# A nanobody against a DUF982 domain-containing protein from Devosia

We begin with a nanobody of 121 residues, modelled with all three of its CDR loops against a mostly helical surface of its target, a DUF982 domain-containing protein from Devosia.

Here is the target: MGLRNFASPVTLKSNVKSTRTFRVNNAADALDYLERFWRGARTREYRRAYAVCQSAVENLASAEAARGYLVAAAEGAGLLYRRSGHSQHAQ

And here is the starting design: QVQLVESGGGLVQAGGSLRLSCAASGFTFRIIIMHWYRQAPGKEREWVAAIITRGGKTHYADSVKGRFTISRDNAKNTVYLQMNSLKPEDTAVYYCNVETLSSGQPLDDYWGQGTQVTVSS

A model of the two together, with the target as the first chain:
Amino acid sequence: MGLRNFASPVTLKSNVKSTRTFRVNNAADALDYLERFWRGARTREYRRAYAVCQSAVENLASAEAARGYLVAAAEGAGLLYRRSGHSQHAQ
Amino acid sequence: QVQLVESGGGLVQAGGSLRLSCAASGFTFRIIIMHWYRQAPGKEREWVAAIITRGGKTHYADSVKGRFTISRDNAKNTVYLQMNSLKPEDTAVYYCNVETLSSGQPLDDYWGQGTQVTVSS
Repeated sequence: MGLRNFASPVTLKSNVKSTRTFRVNNAADALDYLERFWRGARTREYRRAYAVCQSAVENLASAEAARGYLVAAAEGAGLLYRRSGHSQHAQ
Repeated sequence: QVQLVESGGGLVQAGGSLRLSCAASGFTFRIIIMHWYRQAPGKEREWVAAIITRGGKTHYADSVKGRFTISRDNAKNTVYLQMNSLKPEDTAVYYCNVETLSSGQPLDDYWGQGTQVTVSS
């Protein structure tokens, strides 16, 4: 199965208050994160991200589309890591 | 032409079971998520369950976990909702919803006409 990496990784948190981050490089990493480390609500955006990432693992959707839906879900849940003078070692 | 045809609704005693079906036809883009929603009189429509067509991962609202099972027949492009241990609170019109992935974004979604489920005490 030909799995394509994202052009740039996505860095995510497990919940709003967590200092631990997860680097997600592709749709398979995204599915693992959504299944095992997502501590936010499993919203409509979460389900869409899961579905598109699953399609991307099977080469039925682009890696770019999977990344876009993952970012949208994470952003809406407050789980997108934002660099604002921080460094990742703060975890 | 896109068509979603729901069936299986009806009147049932509390504690009973029903199985809903939704047959999808006429889609040119891939269906990637299939859902059931419901709407009781005087209430907002609420999400009940979803199945991701690739891999079959399922998701449920807390109010139905352990009682309802969503499943899919790949050969017929049909989604089912097996409803067990029914309660009067499950009385609602049940709607099928599907989401498709086109070559572009965003996802498109489609709704059936609904099927009535009535649970008597």

Every structure we discuss, and every rise, fall or lack of change in binding, is estimated by computation rather than measured. Residues are numbered sequentially along each chain, without an antibody numbering scheme.

In the middle of the interface, the binder's Ile32, Ile33 and Ile52 gather around target Ala51. Salt bridges lie to either side: binder Glu99 pairs with target Arg44 and Arg48, binder Asp109 with target Arg44, binder Arg54 with target Glu58, and binder Lys57 with target Glu35. The binder's Trp47 and His59 rest against target Arg47, while its Leu107 meets target Arg48 and Tyr69.

Round 1. If we introduce S102D into CDR3, what we see is looser predicted binding. Neither the serine nor the aspartate makes a lasting contact with the target, so the contacts do not explain the loss. The added negative charge may affect the loop itself. We keep the starting design.

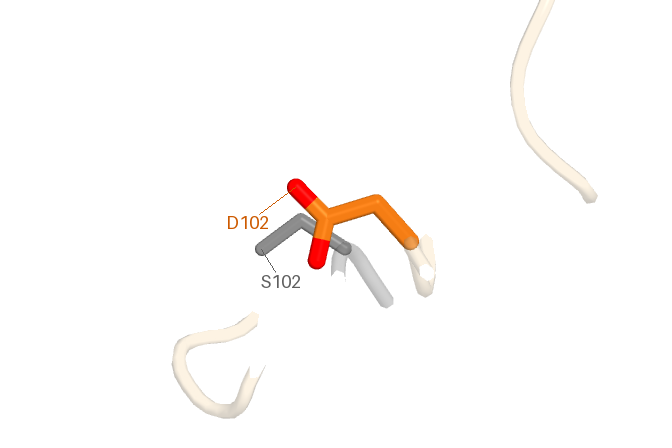
S102D, with the old side chain gray and the new one orange; target residues, blue in close-ups, are too distant to be drawn here. These views use one predicted model apiece and draw its polar contacts as dashes; a bond that most other predictions lack is treated as absent in the text.

Round 2. The I33V variant is built from the starting design, and it is predicted to be the weaker binder. In CDR1, Ile33 lies against target Arg48 and Ala51. Valine, one carbon smaller, only grazes target Arg47 and Ala51. The extra reach of isoleucine seems to fill useful space, and Ile33 stays.

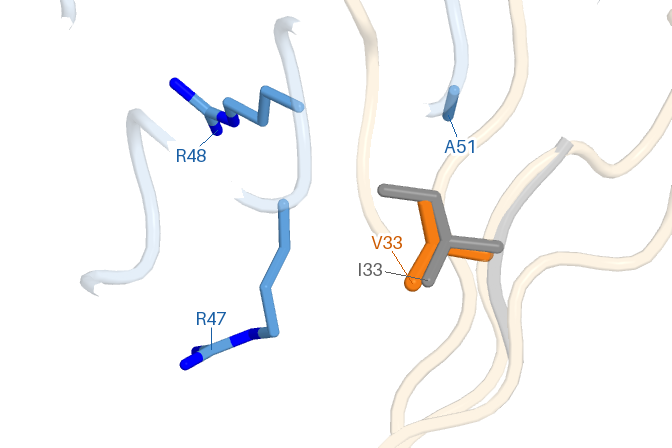
I33V, with target Arg47, Arg48 and Ala51.

Round 3. The A50T variant, modelled in complex with the target, is seemingly a weaker binder. Ala50 in CDR2 hardly reaches target Arg47, whereas threonine presses against it and forms a hydrogen bond. Binder Ile52 also gains contact with target Tyr50, and binder Arg54 a backbone hydrogen bond to target Gln54. So more contacts need not make a better design; perhaps the larger side chain crowds this spot.

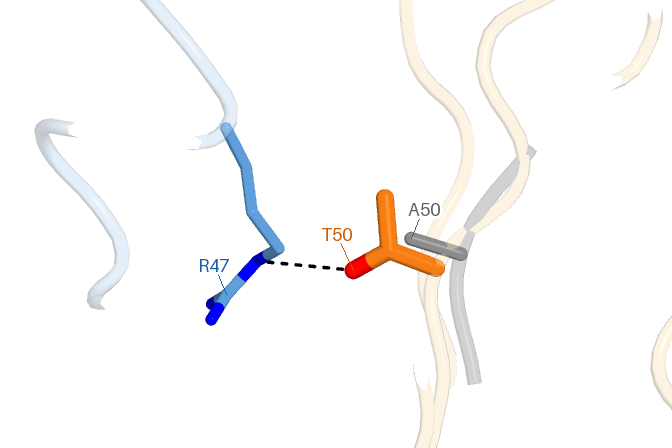
A50T beside target Arg47.

Round 4. The computed outcome of L107T is a loss of binding. Leu107 in CDR3 touches target Arg48 and Tyr69, and its backbone forms a hydrogen bond to that tyrosine. Threonine keeps only the Arg48 contact. Binder Ile33 now meets target Arg47, and binder Leu101 meets target Val52, but these gains apparently cannot make up for letting go of the tyrosine.

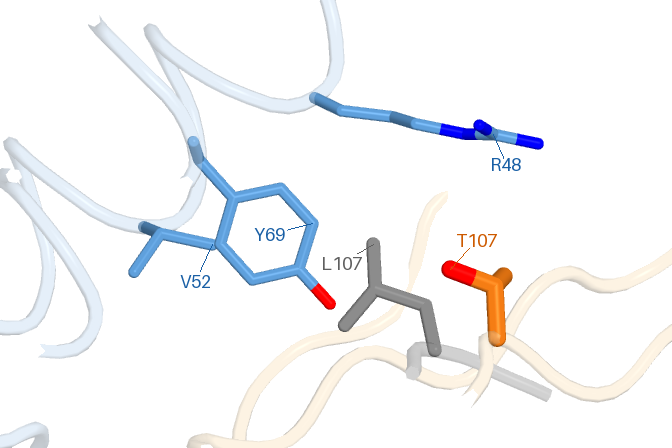
L107T, with target Arg48, Val52 and Tyr69.

Round 5. What we model here is P106K, and it appears to enhance binding. Proline and lysine alike only brush target Tyr69 from this CDR3 position. The new contacts arise elsewhere: binder Ile32 with target Val52, binder Ile52 with target Tyr50, and a backbone hydrogen bond from binder Arg54 to target Gln54. Removing the rigid proline may let the nanobody settle differently, though the added charge could also matter. This becomes the best design so far.

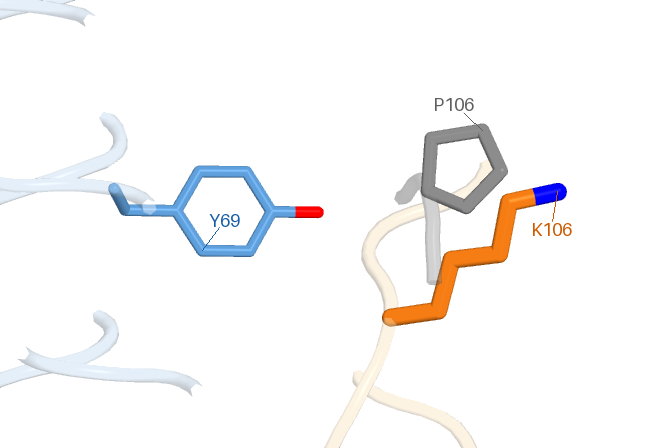
P106K near target Tyr69.

Round 6. Predicted affinity for the L107M variant stays about the same. In the best design so far, Leu107 touches target Val52 as well as Arg48 and Tyr69. Methionine, similarly large and hydrophobic, preserves all of this, including the backbone hydrogen bond. Binder Arg30 regains a hydrogen bond to the backbone of target Leu60, and binder Ile33 reaches target Arg47, without clear benefit. We keep leucine.

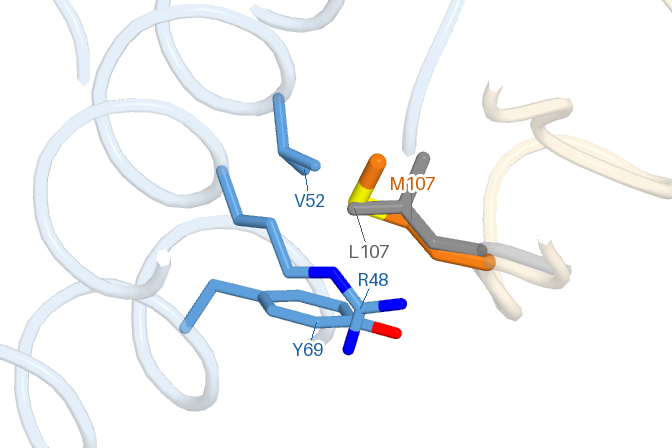
L107M among target Arg48, Val52 and Tyr69.

Round 7. If we introduce R30H, what we see is steady predicted binding. Arg30 in CDR1 leans on target Leu60, while histidine finds no stable partner. Binder Ile52 also parts from target Tyr50, and binder Arg54 loses its backbone hydrogen bond to target Gln54. These contacts look dispensable, which cautions us against crediting them for the gain in round 5. The replacement is not kept.

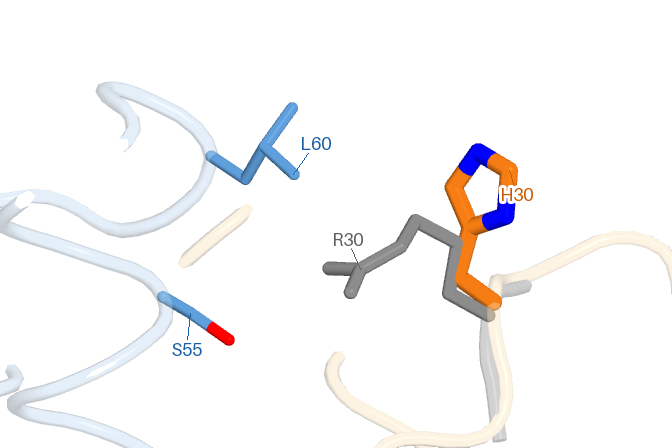
R30H, with target Ser55 and Leu60.

Round 8. The A50K variant is built from the best design so far, and it is predicted to be much the weaker binder. Where alanine just skims target Arg47, we now have a long, positive side chain. The complex can no longer be placed with confidence, so there are no new contacts to trust. Crowding and repulsion from that arginine are both plausible causes.

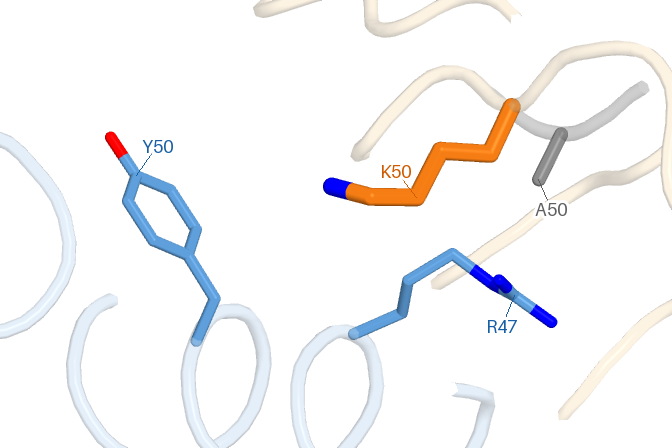
A50K, with target Arg47 and Tyr50.

Round 9. The R54A variant, modelled with the target, is seemingly no different as a binder. Arg54 in CDR2 lies along target Gln54, Glu58 and Leu60, with a backbone hydrogen bond to the glutamine and a salt bridge to the glutamate. Alanine retains only a faint touch on Gln54 and Glu58. We can infer that the salt bridge adds little overall, as often happens where water competes for the charges. The best design so far is unchanged.

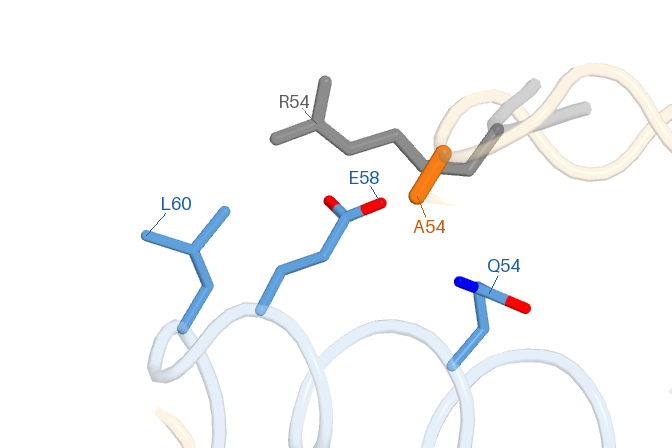
R54A, with target Gln54, Glu58 and Leu60.

Round 10. The computed outcome of A50L is a large loss of binding. Leucine sits against target Arg47, which alanine scarcely touches. Because leucine is uncharged, repulsion cannot be the whole story at this position. Threonine, lysine and leucine all exceed alanine in size, and the two largest fare worst, so lack of room is the simplest reading. Ala50 stays.

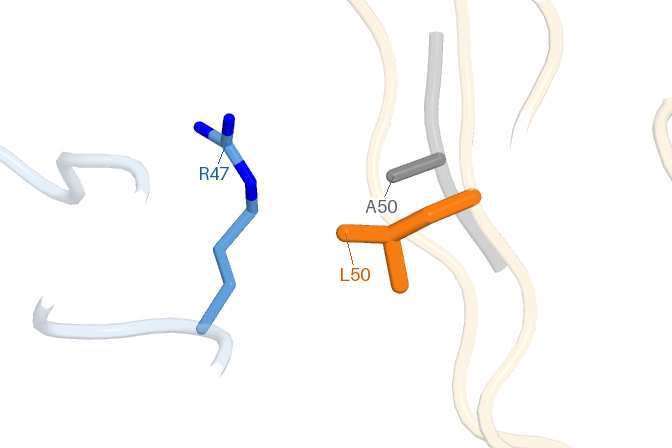
A50L beside target Arg47.

Round 11. What we model next is L101S, and it appears to impair binding. Leu101 in CDR3 covers target Ala61, while the small, polar serine holds no contact. Binder Ile32 comes away from target Val52, and the backbone hydrogen bond between binder Gly104 and target Ser62 disappears, although binder Gln105 gains one to target Tyr69. The leucine probably helps seat the loop, and we retain it.

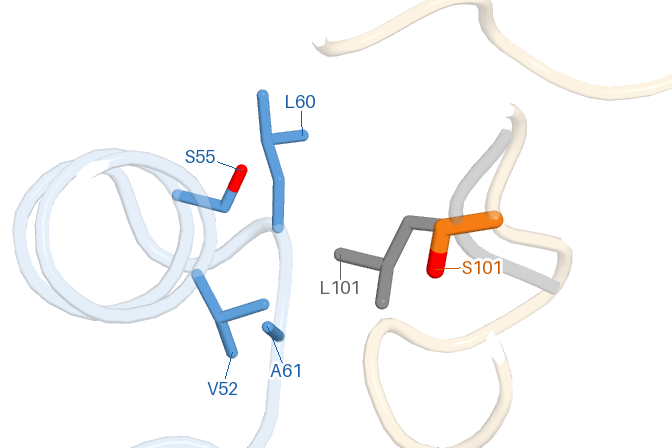
L101S, with target Val52, Ser55, Leu60 and Ala61.

Round 12. Predicted affinity for the R54V variant goes up. Valine gives up the arginine's salt bridge, its backbone hydrogen bond and its contact with target Leu60, but still nestles against target Gln54 and Glu58. Recall that alanine hardly reaches those two. A compact, branched side chain may cover their nonpolar stems without the cost of ordering a flexible arginine. We carry R54V forward alongside P106K.

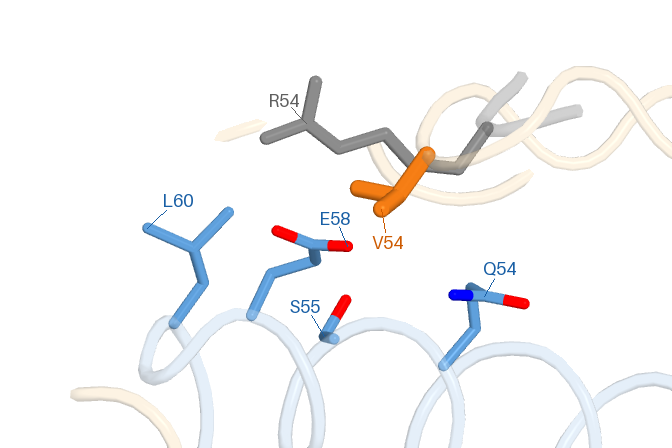
R54V, with target Gln54, Ser55, Glu58 and Leu60.

Round 13. If we introduce H59L, what we see is tighter predicted binding. At this stage His59 in CDR2 contacts only target Arg47, whereas leucine reaches both Arg42 and Arg47. The binder's His35 now touches target Arg47 too, and its framework Tyr37 forms a hydrogen bond to it. Leucine plausibly suits the hydrocarbon part of these arginines and helps Arg47 settle against the nanobody. H59L joins the best design so far.

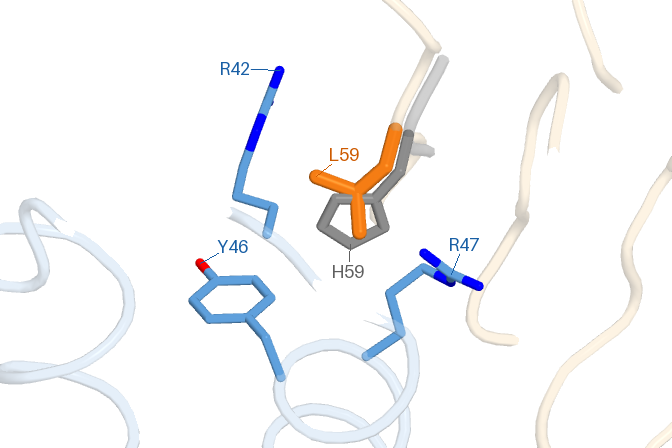
H59L, with target Arg42, Tyr46 and Arg47.

Round 14. The K106R variant is built from that new design, and it is predicted to be neither stronger nor weaker. Arginine, like lysine, makes only glancing contact with target Tyr69. Both are positive and both free the backbone from proline, so we still cannot separate those two explanations. Lys106 stays.

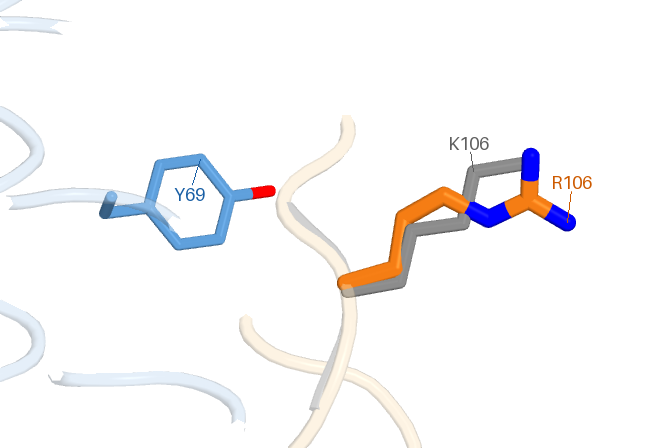
K106R near target Tyr69.

Round 15. The L107N variant, modelled in the complex, seemingly binds about as well. Asparagine loses the leucine's contact with target Val52, but keeps target Arg48 and Tyr69, holds the backbone hydrogen bond to the tyrosine, and adds a hydrogen bond to the arginine. Elsewhere, binder Arg30 gains hydrogen bonds to target Ser55 and Leu60, and binder Ile33 meets target Arg47, while the binder's Ile32, Ile52 and Glu99 lose some packing. The changes appear to cancel, and we keep leucine.

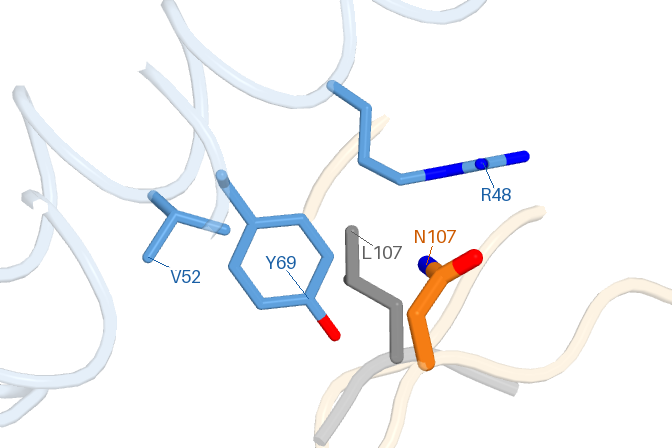
L107N, with target Arg48, Val52 and Tyr69.

Round 16. The computed outcome of K57R is no real change in binding. Either side chain at this CDR2 position forms a salt bridge with target Glu35 and lies against target Tyr50. Arginine also comes close to the like charge of target Arg42, and binder Ile52 slips off target Tyr50, with no evident net cost. Lys57 remains.

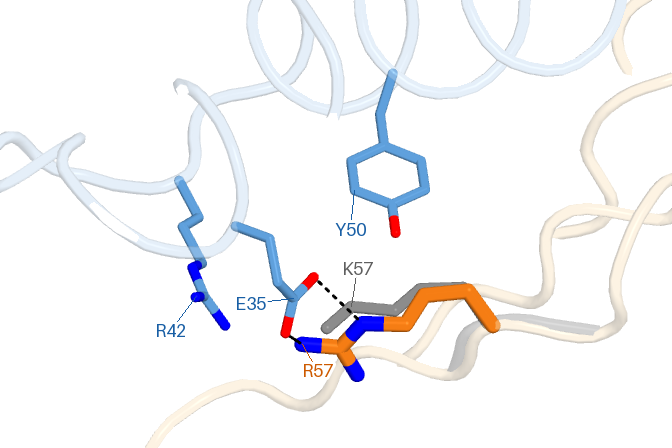
K57R, with target Glu35, Arg42 and Tyr50.

Round 17. What we model in this case is L107S, and it appears to leave binding unaffected. Like asparagine, serine trades target Val52 for a hydrogen bond to target Arg48. The binder's Arg30 and Ile33 make the same gains as before, while its Ile32, Glu99 and Leu101 lose some packing. Notice that methionine, asparagine and serine all preserve the contact and backbone hydrogen bond with target Tyr69, whereas threonine, tried on the starting design, does not. That link may matter more than hydrophobicity. Leucine stays.

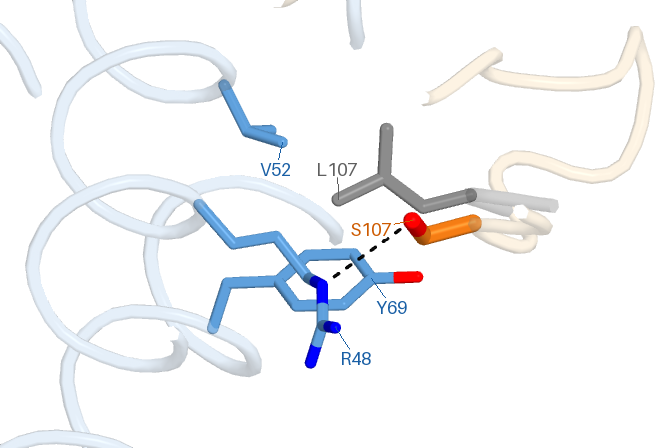
L107S among target Arg48, Val52 and Tyr69.

Round 18. Predicted affinity for the R30L variant stays about the same. Leucine rests on target Leu60, as arginine does. Together with the histidine result, this suggests that neither the charge nor the contact at binder position 30 contributes much. We leave Arg30 in place.

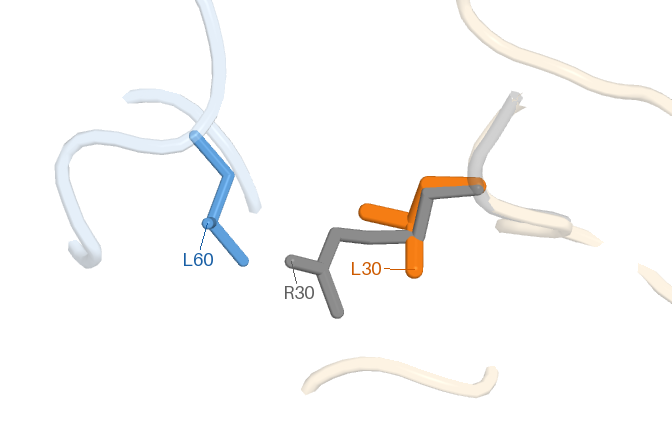
R30L beside target Leu60.

Round 19. If we introduce Q105L, what we see is steady predicted binding. Glutamine and leucine at this CDR3 position both merely skirt target Ser62, Ala65 and Tyr69. A more hydrophobic side chain presumably earns little where it buries so little surface, and the replacement is not kept.

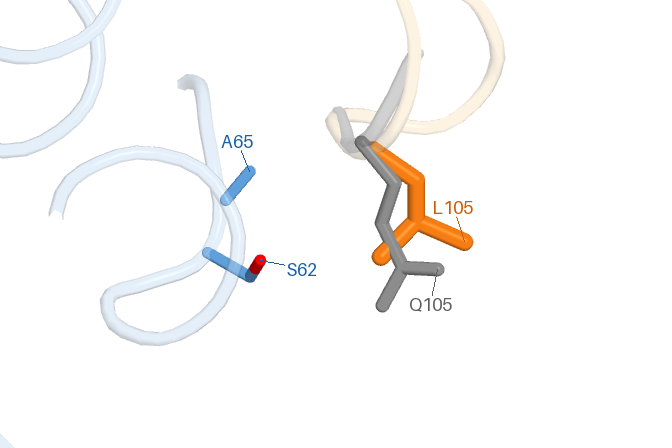
Q105L, with target Ser62 and Ala65.

The best design overall therefore carries P106K, R54V and H59L. It is predicted to bind far better than the starting design, and its interface is modelled with confidence.

Here is its sequence: QVQLVESGGGLVQAGGSLRLSCAASGFTFRIIIMHWYRQAPGKEREWVAAIITVGGKTLYADSVKGRFTISRDNAKNTVYLQMNSLKPEDTAVYYCNVETLSSGQKLDDYWGQGTQVTVSS

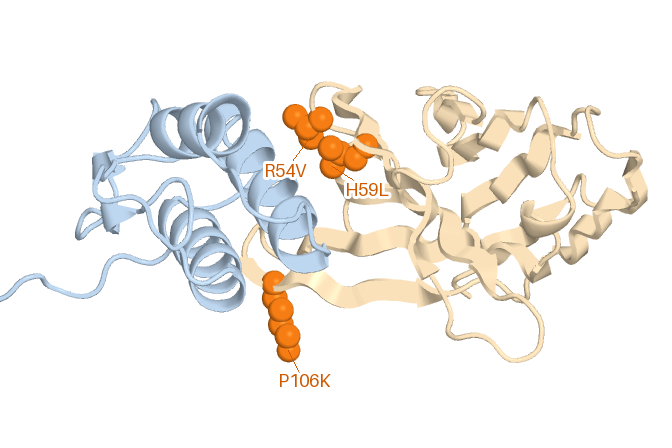
The whole final complex, with the target pale blue, the binder pale orange, and the side chains changed by R54V, H59L and P106K as orange spheres.

So what does this target want from a binder? The predictions favor a hydrophobic center, with the binder's Ile32, Ile33 and Ile52 around target Ala51 and its Leu101 on target Ala61. They also favor nonpolar side chains against certain long polar ones: binder Val54 on target Gln54 and Glu58, and binder Leu59 on target Arg42 and Arg47. The binder's His35, Tyr37 and Trp47 complete the setting for target Arg47, where binder position 50 does best as a small alanine.

In CDR3, the predictions favor lysine or arginine over proline at 106, and a residue at 107 that keeps its backbone hydrogen bond to target Tyr69. The binder's Glu99 and Asp109 balance target Arg44 and Arg48, although no round tests them, and lysine or arginine at binder position 57 pairs with target Glu35. Binder positions 30 and 105 tolerate the replacements tried. What the predictions would have us avoid in the binder is adding bulk at 50, shrinking Ile33 or Leu101, placing aspartate at 102, and placing threonine at 107.